# Editing a nanobody against a Thermococcus DUF835 protein

The starting design was a 124-residue nanobody with no reliably modelled position on its target, a DUF835 domain-containing protein from Thermococcus (possibly just one domain of it). All structures and outcomes here were computed, and none was checked by experiment.

Target: MPALKEIAELDSGVVLITGDAKRLVRMYLTEWSRRGKTILIEYIPFQIDGEVYIGSPYEGTSFDAYRIVNPLSRSKAEREKLHRWLARNRDKLILLYEGKYVKDSITRYAIRELIDYLIAYKRETVGFERIDVMRFEDGKIVESRTYVRRR

Starting nanobody: QVQLVESGGGLVQAGDSLRVSCAGSGFFSSMKNMGWFRQAPGKEREFVASISDGGSTNYADSVRGRFTISRDNAESMMYLQMNSLKPEDTAVYYCAAIPYPIPDPSDDFKYNYWGQGTQVTVSS

This is the structural model for those sequences.
């Protein structure tokens, strides 16, 4: 899956991953750690190979990469705080993970201006999975790939 | 690069028919998927219908059998024929387009281009 490999090799950018995709999140963080990135994990512990730091992205120490959770399902005040932080940290490597479905289209559209990639993971029936990979420029999709495989 | 303008909305009675149109400019014929969405006051925007460049269509369950989407690439037009209209169909109707295939055309997040909307009001 070439589009997924491209994302694993990033030095900077904002990647939103949606769906039941913890395995994919673990894969990226493990690979980034193997590449020597220092990684901050926002609050919820996540097992990967390598050493990570757990805390708030808004506090003191700068890191090479970040895993941030629930970017769409947090409160409006927390979303605005996160959006301001994302705009100021475009030189970082940022993984946003949203496992919950968010109905509000305004909330979903607002984050498009702040992401470079969306990976949408969906389990299909009979043990298949679908992985949609979209690349963004200025809030518009400029490239899209869909992979379907047995898992 | 693409501009979309809806027209043909209006006030009709329950049971009436109405056709709304989406006029496109720019690279209309390169759009791999187009669709209609609607938003009633105080509600989330919802999927109505979609059509691919190959003519494959999808419909929301609430409109299936009553609404027909069609597309004319030569004239840069997309249409929604709405028959047997109900008060529940009252909404602003938006056309949308994207130049890439999408596996779930009902997902409004994945469309790049949008019109400004046309009001359809169905009185009881």
């Amino acid at each position: 899956m070439p589009a997924l490999k491209e994302i694993a090799e990033l030095d900077s950018g904002v990647v939103l991953i949606t769906g039941d995709a913890k395995r994919l999140v673990r894969m990226y963080l493990t690979e980034w750690s193997r590449r020597g990135k220092t990684i901050l994990i926002e609050y919820i512990p996540f097992q990967i190979d390598g050493e990570v730091y757990i805390g708030s992205p808004y506090e003191g120490t700068s890191f090479d990469a970040y895993r941030i959770v629930n970017p769409l399902s947090r409160s409006k005040a927390e979303r605005e705080k996160l959006h301001r932080w994302l705009a100021r940290n475009r030189d970082k490597l940022i993984l946003l993970y949203e496992g919950k479905y968010v109905k509000d289209s305004i909330t979903r559209y607002a984050i498009r201006e702040l992401i470079d990639y969306l990976i949408a993971y969906k389990r299909e029936t009979v043990g298949f999975e679908r992985i949609d990979v979209m690349r963004f420029e200025d809030g518009k999709i400029v490239e899209s790939r869909t992979y379907v495989r047995r898992r | 690069q693409v501009q979309l303008v809806e027209s043909g909305g209006g006030l009709v009675q329950a049971g009436d028919s109405l056709r709304v149109s989406c006029a496109g400019s720019g690279f209309f014929s390169s759009m791999k998927n187009m669709g209609w969405f609607r938003q009633a006051p105080g509600k989330e925007r919802e999927f109505v219908a979609s059509i691919s460049d190959g003519g494959s269509t999808n419909y929301a369950d609430s409109v299936r059998g009553r609404f027909t989407i069609s597309r004319d690439n030569a004239e840069s037009m997309m249409y929604l024929q709405m028959n047997s209209l109900k008060p529940e169909d009252t909404a602003v109707y938006y056309c949308a387009a994207i130049p890439y295939p999408i596996p779930d055309p009902s997902d409004d997040f994945k469309y790049n281009y949008w019109g400004q909307g046309t009001q359809v009001t169905v009185s009881s």

Numbering runs sequentially along each chain, without an antibody scheme. Every edit fell in the binder's CDR3 loop, and each mutant was compared with the parent sequence, the best design up to that point.

## 1. Asp108→Gly + Asn112→Asp

Neither binder residue had an identifiable partner. The pair was expected to hurt. The mutant also lacked a dependable pose, so contacts could not explain the result.

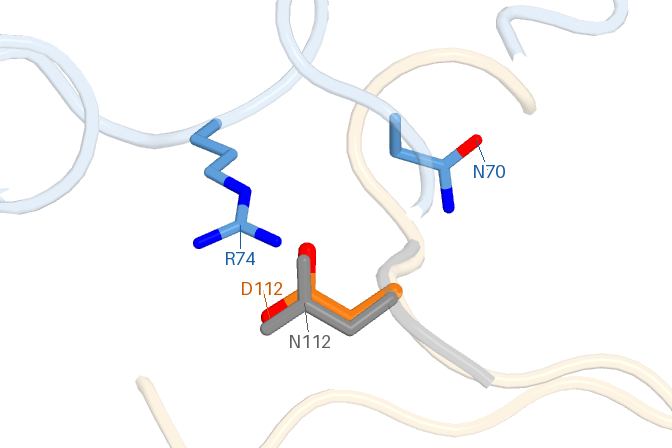
Asn112→Asp by target Asn70 and Arg74, with the old binder laid onto the new pose (close-ups show old side chains gray, new ones orange and target residues blue). Dashes in these pictures mark polar contacts in a single prediction; the discussion ignores those that don't recur across predictions.

## 2. Lys110→Trp

Binder Lys110 likewise had no assignable contacts. The modelled interaction got much stronger, and this mutant became the parent sequence. A defined pose emerged with Trp110 against target Leu118 and Met134, suggesting that the broad ring anchored the loop on a hydrophobic patch.

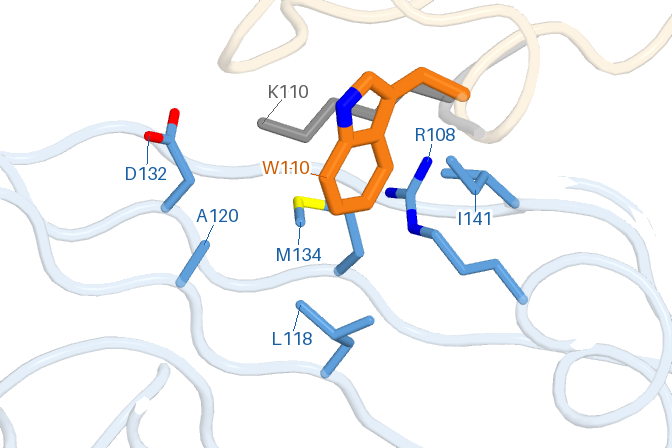
Lys110→Trp with target Leu118, Asp132 and Met134.

## 3. Trp110→Arg

Binder Trp110 rested on target Leu118 and Met134. Arginine was about equal by the score, so tryptophan stayed. Arg110 kept the Met134 contact and formed a salt bridge with target Asp132, though near the like-charged Arg130. That bridge may have offset the lost packing, but contacts also shifted elsewhere.

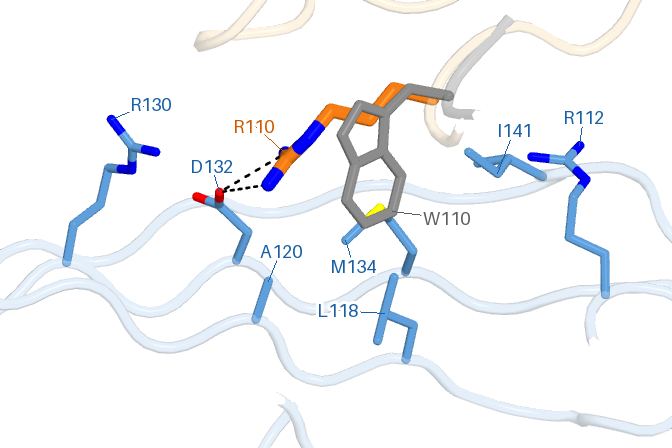
Trp110→Arg with target Arg130, Asp132 and Met134.

## 4. Pro103→Phe

Binder Pro103 lay against target Asp132 and Met134. The edit was predicted to destabilize the complex severely. No reliable pose remained, perhaps because the loop needed proline's rigidity or compactness.

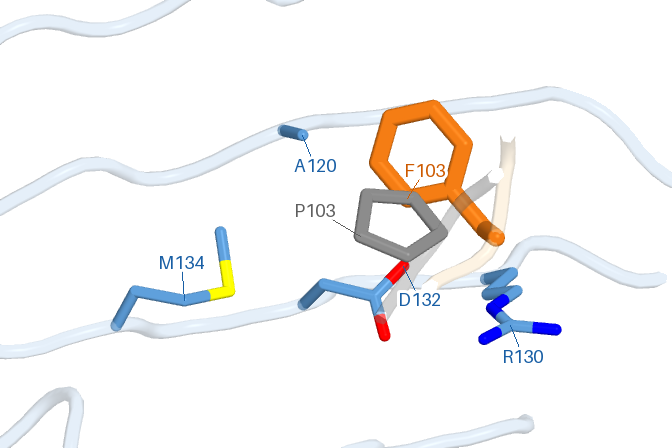
Pro103→Phe near target Asp132 and Met134.

## 5. Pro103→Phe + Asn112→Trp

This mutant also replaced binder Asn112, which touched target Lys140 and Ile141 and hydrogen-bonded to target Arg112 and the Ile141 backbone. It was far inferior by the score, and its placement was uncertain. Phe103 alone had done as much, leaving the effect of Trp112 unknown.

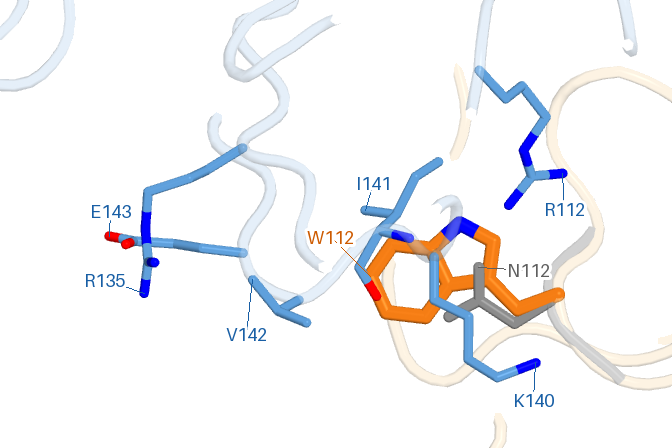
Asn112→Trp laid onto the earlier pose, near target Arg112, Lys140 and Ile141.

## 6. Asp108→Gln

Binder Asp108 only grazed target Ser105. The modelled interaction was essentially unchanged, and the edit was not kept. Gln108 merely brushed target Tyr109 and Arg112, so neither side chain seemed to contribute much.

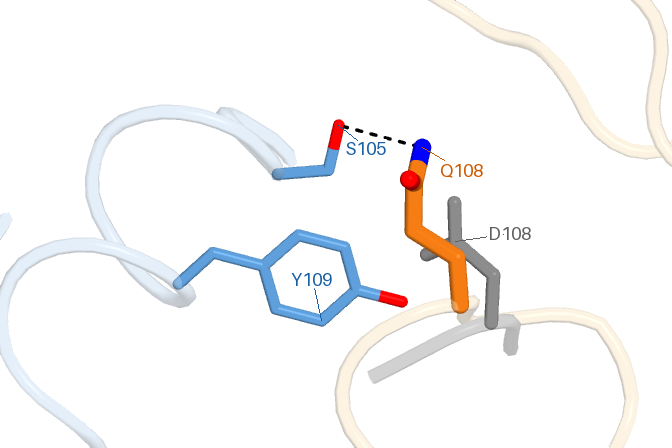
Asp108→Gln beside target Ser105 and Tyr109.

## 7. Pro103→Tyr

Tyrosine replaced the binder proline that met target Asp132 and Met134. This was expected to hurt badly. The pose again became unresolved, suggesting that a hydroxyl did not make an aromatic ring any more acceptable here.

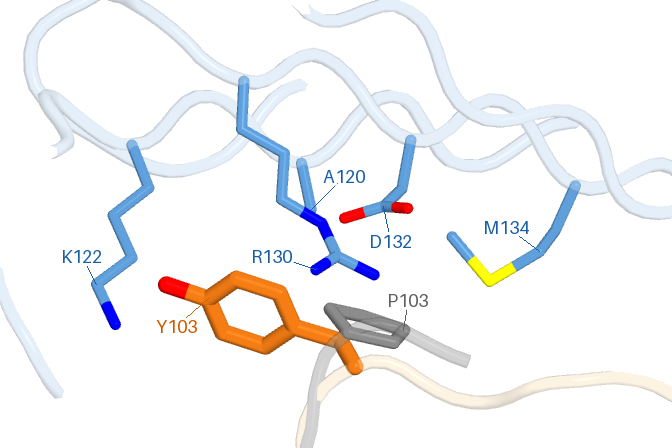
Pro103→Tyr near target Lys122, Asp132 and Met134.

## 8. Pro103→Arg + Phe109→Trp

Alongside Pro103, this changed binder Phe109, which contacted target Arg108, Arg112, Leu118 and Phe136 and made a backbone hydrogen bond with that Arg112. The modelled interaction got much weaker, with no trustworthy pose. Losing proline could have been enough, though the edits were not separated.

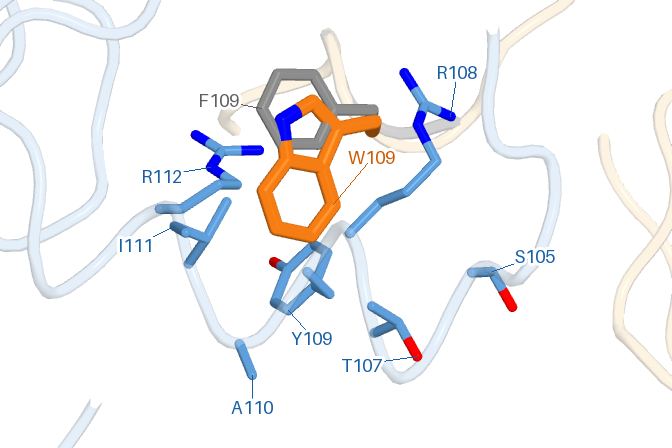
Phe109→Trp laid onto the earlier pose, near target Arg108 and Arg112.

## 9. Ile98→Thr + Asn112→Asp

Binder Ile98 and Asn112 both touched target Ile141, with Asn112 also supplying hydrogen bonds. Heavy destabilization of the complex was predicted, and the binder had no settled position. Threonine offers less hydrophobic surface and aspartate lacks asparagine's donor group, so either could have mattered.

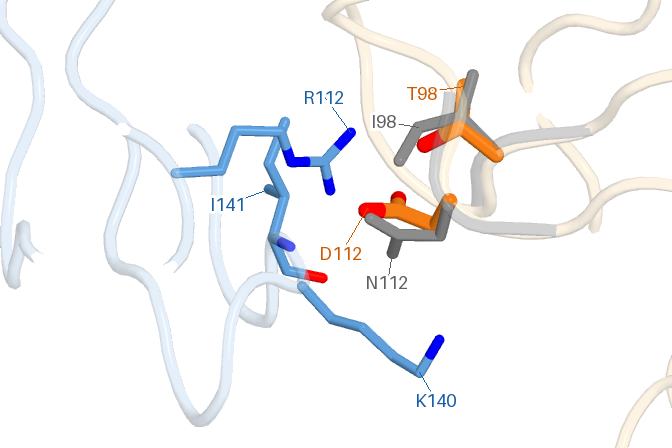
Ile98→Thr + Asn112→Asp laid onto the earlier pose, with target Arg112, Lys140 and Ile141.

## 10. Phe109→Val

The ring of binder Phe109 reached target Leu118 and Phe136. By the score, valine was greatly inferior. The pose lost definition, plausibly because the short side chain left too little packing.

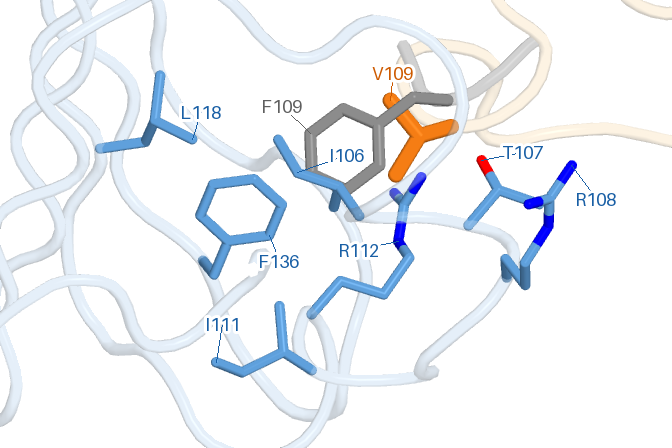
Phe109→Val with target Arg112, Leu118 and Phe136.

## 11. Tyr100→Thr + Tyr111→Phe

Binder Tyr100 lay along target residues Ile141 to Ser144, hydrogen-bonding to the Val142 backbone, while binder Tyr111 made a backbone hydrogen bond with target Arg112. The pair was expected to hurt greatly and gave no dependable pose. Lost coverage of the strand was a possible cause, although Phe111 could not be excluded.

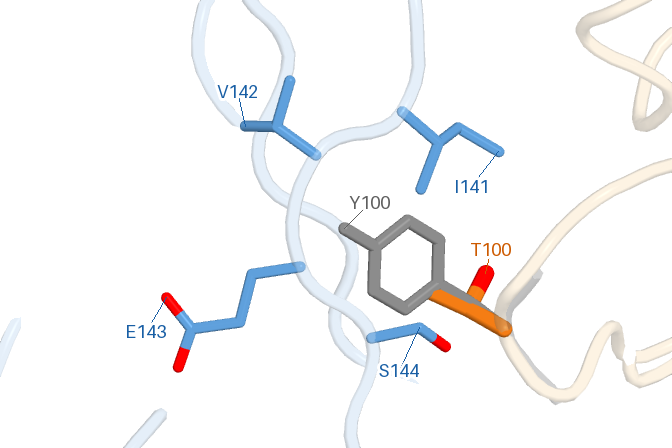
Tyr100→Thr laid onto the earlier pose, along target Ile141 to Ser144.

## 12. Asp107→Gln + Trp110→Phe

Binder Asp107 had a hydrogen bond with target Tyr101 and a salt bridge with target Arg108, and Trp110 covered target Leu118 and Met134. Together the edits were predicted to stabilize the complex, and both entered the parent sequence.

Gln107 simply leaned on Tyr101. Phe110 kept both hydrophobic partners and added target Ile141, while binder Asn112 gained a backbone hydrogen bond with target Lys140. The smaller ring may have fitted better, but neither edit was tried alone.

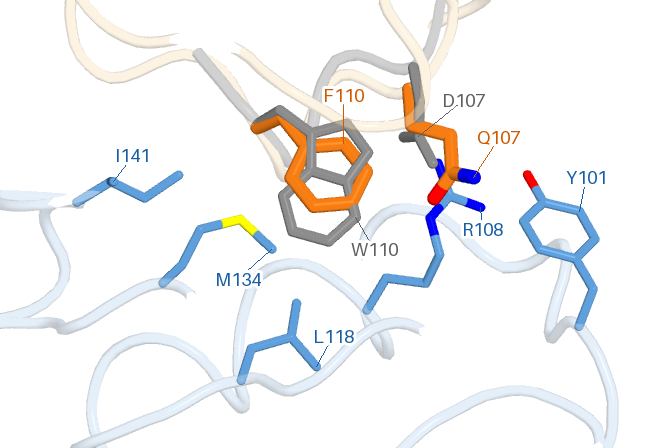
Asp107→Gln + Trp110→Phe with target Tyr101, Leu118, Met134 and Ile141.

## 13. Phe109→Ile

Binder Phe109 still touched target Arg108, Arg112, Leu118 and Phe136. With isoleucine the modelled interaction got weaker, so the parent sequence stood. Ile109 retained only the packing and backbone bond with target Arg112, and its reduced reach probably accounted for the loss.

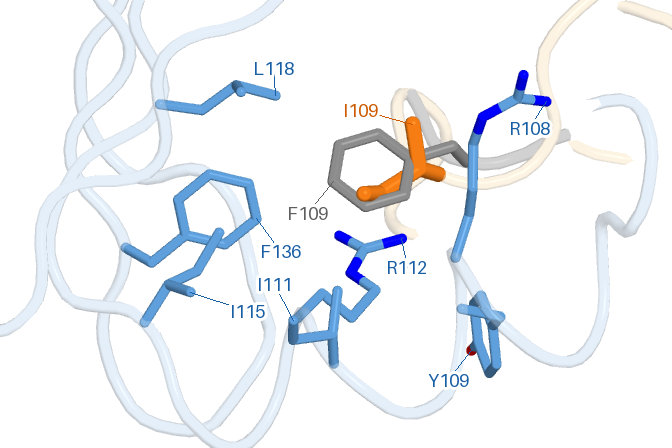
Phe109→Ile with target Arg108, Arg112, Leu118 and Phe136.

## 14. Tyr100→Glu + Asn112→Leu

Both binder residues gripped the target strand running from Lys140 to Ser144. This mutant was far inferior by the score and could not be placed reliably. It removed an aromatic surface and a hydrogen-bonding amide at once, and either loss might have loosened that grip.

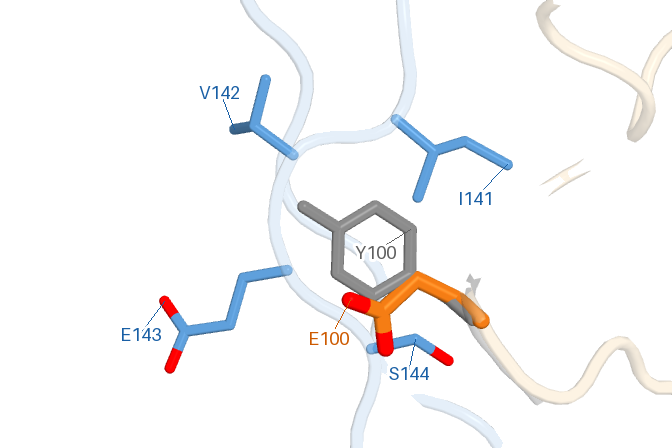
Tyr100→Glu laid onto the earlier pose, along target Ile141 to Ser144.

## 15. Gln107→Phe + Phe110→Lys

Binder Gln107 touched target Tyr101, and Phe110 sat on target Leu118, Met134 and Ile141. The combination was predicted to destabilize the complex sharply. As in the starting design, Lys110 came without a defined pose, perhaps because lysine lacks the flat face of a ring or of arginine's tip. Phe107 may also have contributed.

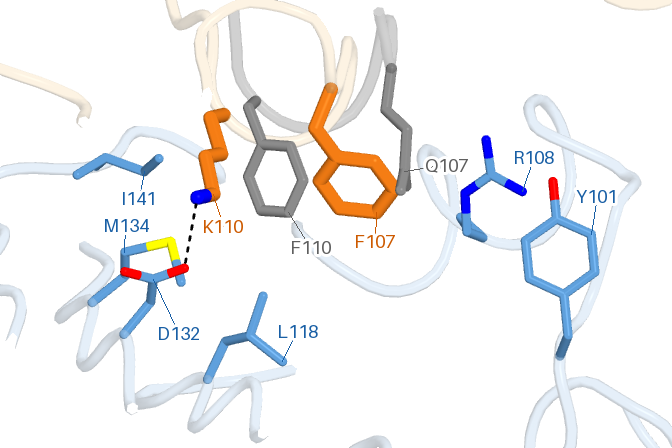
Gln107→Phe + Phe110→Lys with target Tyr101, Leu118 and Met134.

## 16. Ile98→Met + Phe109→Glu

Binder Ile98 contacted target Ile141, while Phe109 had partners including target Leu118 and Phe136. The modelled interaction became far weaker and the pose uncertain. A carboxylate would suit those nonpolar neighbours poorly, though the part played by Met98 was unknown.

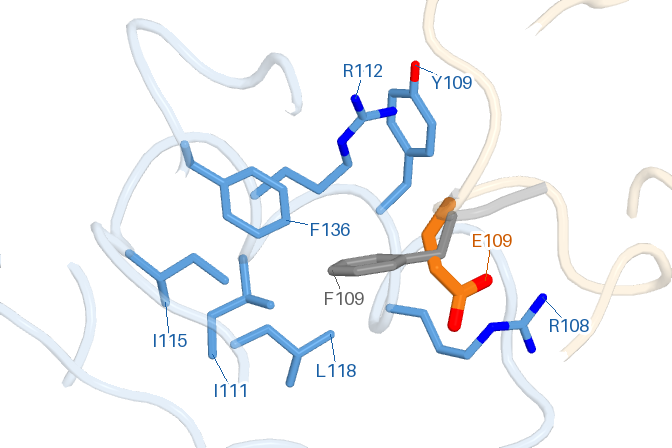
Phe109→Glu laid onto the earlier pose, near target Arg112, Leu118 and Phe136.

## 17. Asp108→Met + Phe109→Ile

In this parent sequence, binder Asp108 formed a salt bridge with target Arg108, and Phe109 retained its broad packing. The pair was expected to help and was carried forward.

Met108 nestled against target Asp104, Ser105, Ile106 and Tyr109, with a backbone hydrogen bond to Asp104. Ile109 again met only target Arg112. Among other shifts, binder framework residues Glu44 and Arg45 reached target Ser105 and Ile106. Since Ile109 alone had been inferior on the same parent sequence, the gain pointed to methionine's added packing, though Met108 was never tried beside Phe109.

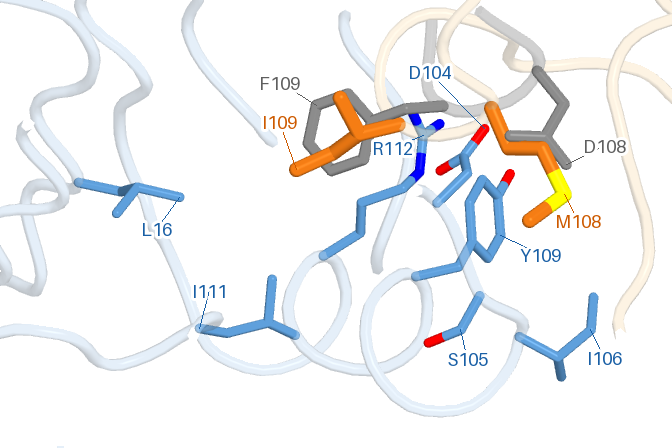
Asp108→Met + Phe109→Ile with target Asp104, Ser105, Ile106, Tyr109 and Arg112.

## 18. Ile98→Thr

Binder Ile98 rested on target Ile141. Threonine was expected to hurt substantially and was not adopted. It made no lasting target contact, and binder Ile102, Ile109 and Tyr111 each lost a backbone hydrogen bond, although Ile109 reached target Phe136. One small hydrophobic contact apparently helped hold much of the loop in place.

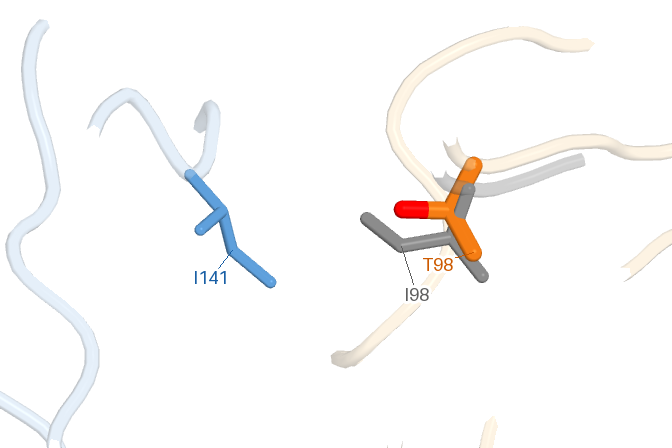
Ile98→Thr beside target Ile141.

## The final design

Mutant 17 was the best overall, far superior to the start by the score and with a confidently modelled interface. It carried Asp107→Gln + Asp108→Met + Phe109→Ile + Lys110→Phe.

Final nanobody: QVQLVESGGGLVQAGDSLRVSCAGSGFFSSMKNMGWFRQAPGKEREFVASISDGGSTNYADSVRGRFTISRDNAESMMYLQMNSLKPEDTAVYYCAAIPYPIPDPSQMIFYNYWGQGTQVTVSS

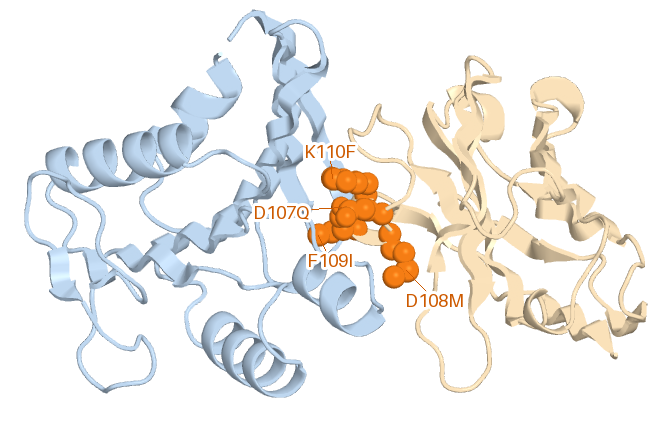
The final complex, with the target pale blue, the binder pale orange and side chains that differ from the start as orange spheres.

## What this target wants

The predictions favored an aromatic residue at binder position 110, covering target Leu118 and Met134. Arginine, which reached target Asp132, matched tryptophan there, but lysine never gave a defined pose.

Along the target strand from Lys140 to Ser144, they favored hydrophobic Ile98, aromatic Tyr100 and hydrogen-bonding Asn112 on the binder, although only Ile98 was changed in isolation. Binder Pro103, beside target Asp132, was best left alone, since every mutant with a bulky replacement lost its pose.

Against target Asp104 to Tyr109, the models preferred a long nonpolar methionine at binder position 108, and the salt bridges from binder positions 107 and 108 appeared dispensable. Binder position 109 called for a sizeable hydrophobic residue, with isoleucine favored only alongside Met108. The clearest edits to avoid, by these predictions, were valine at binder position 109, threonine at 98 and aromatic rings at 103.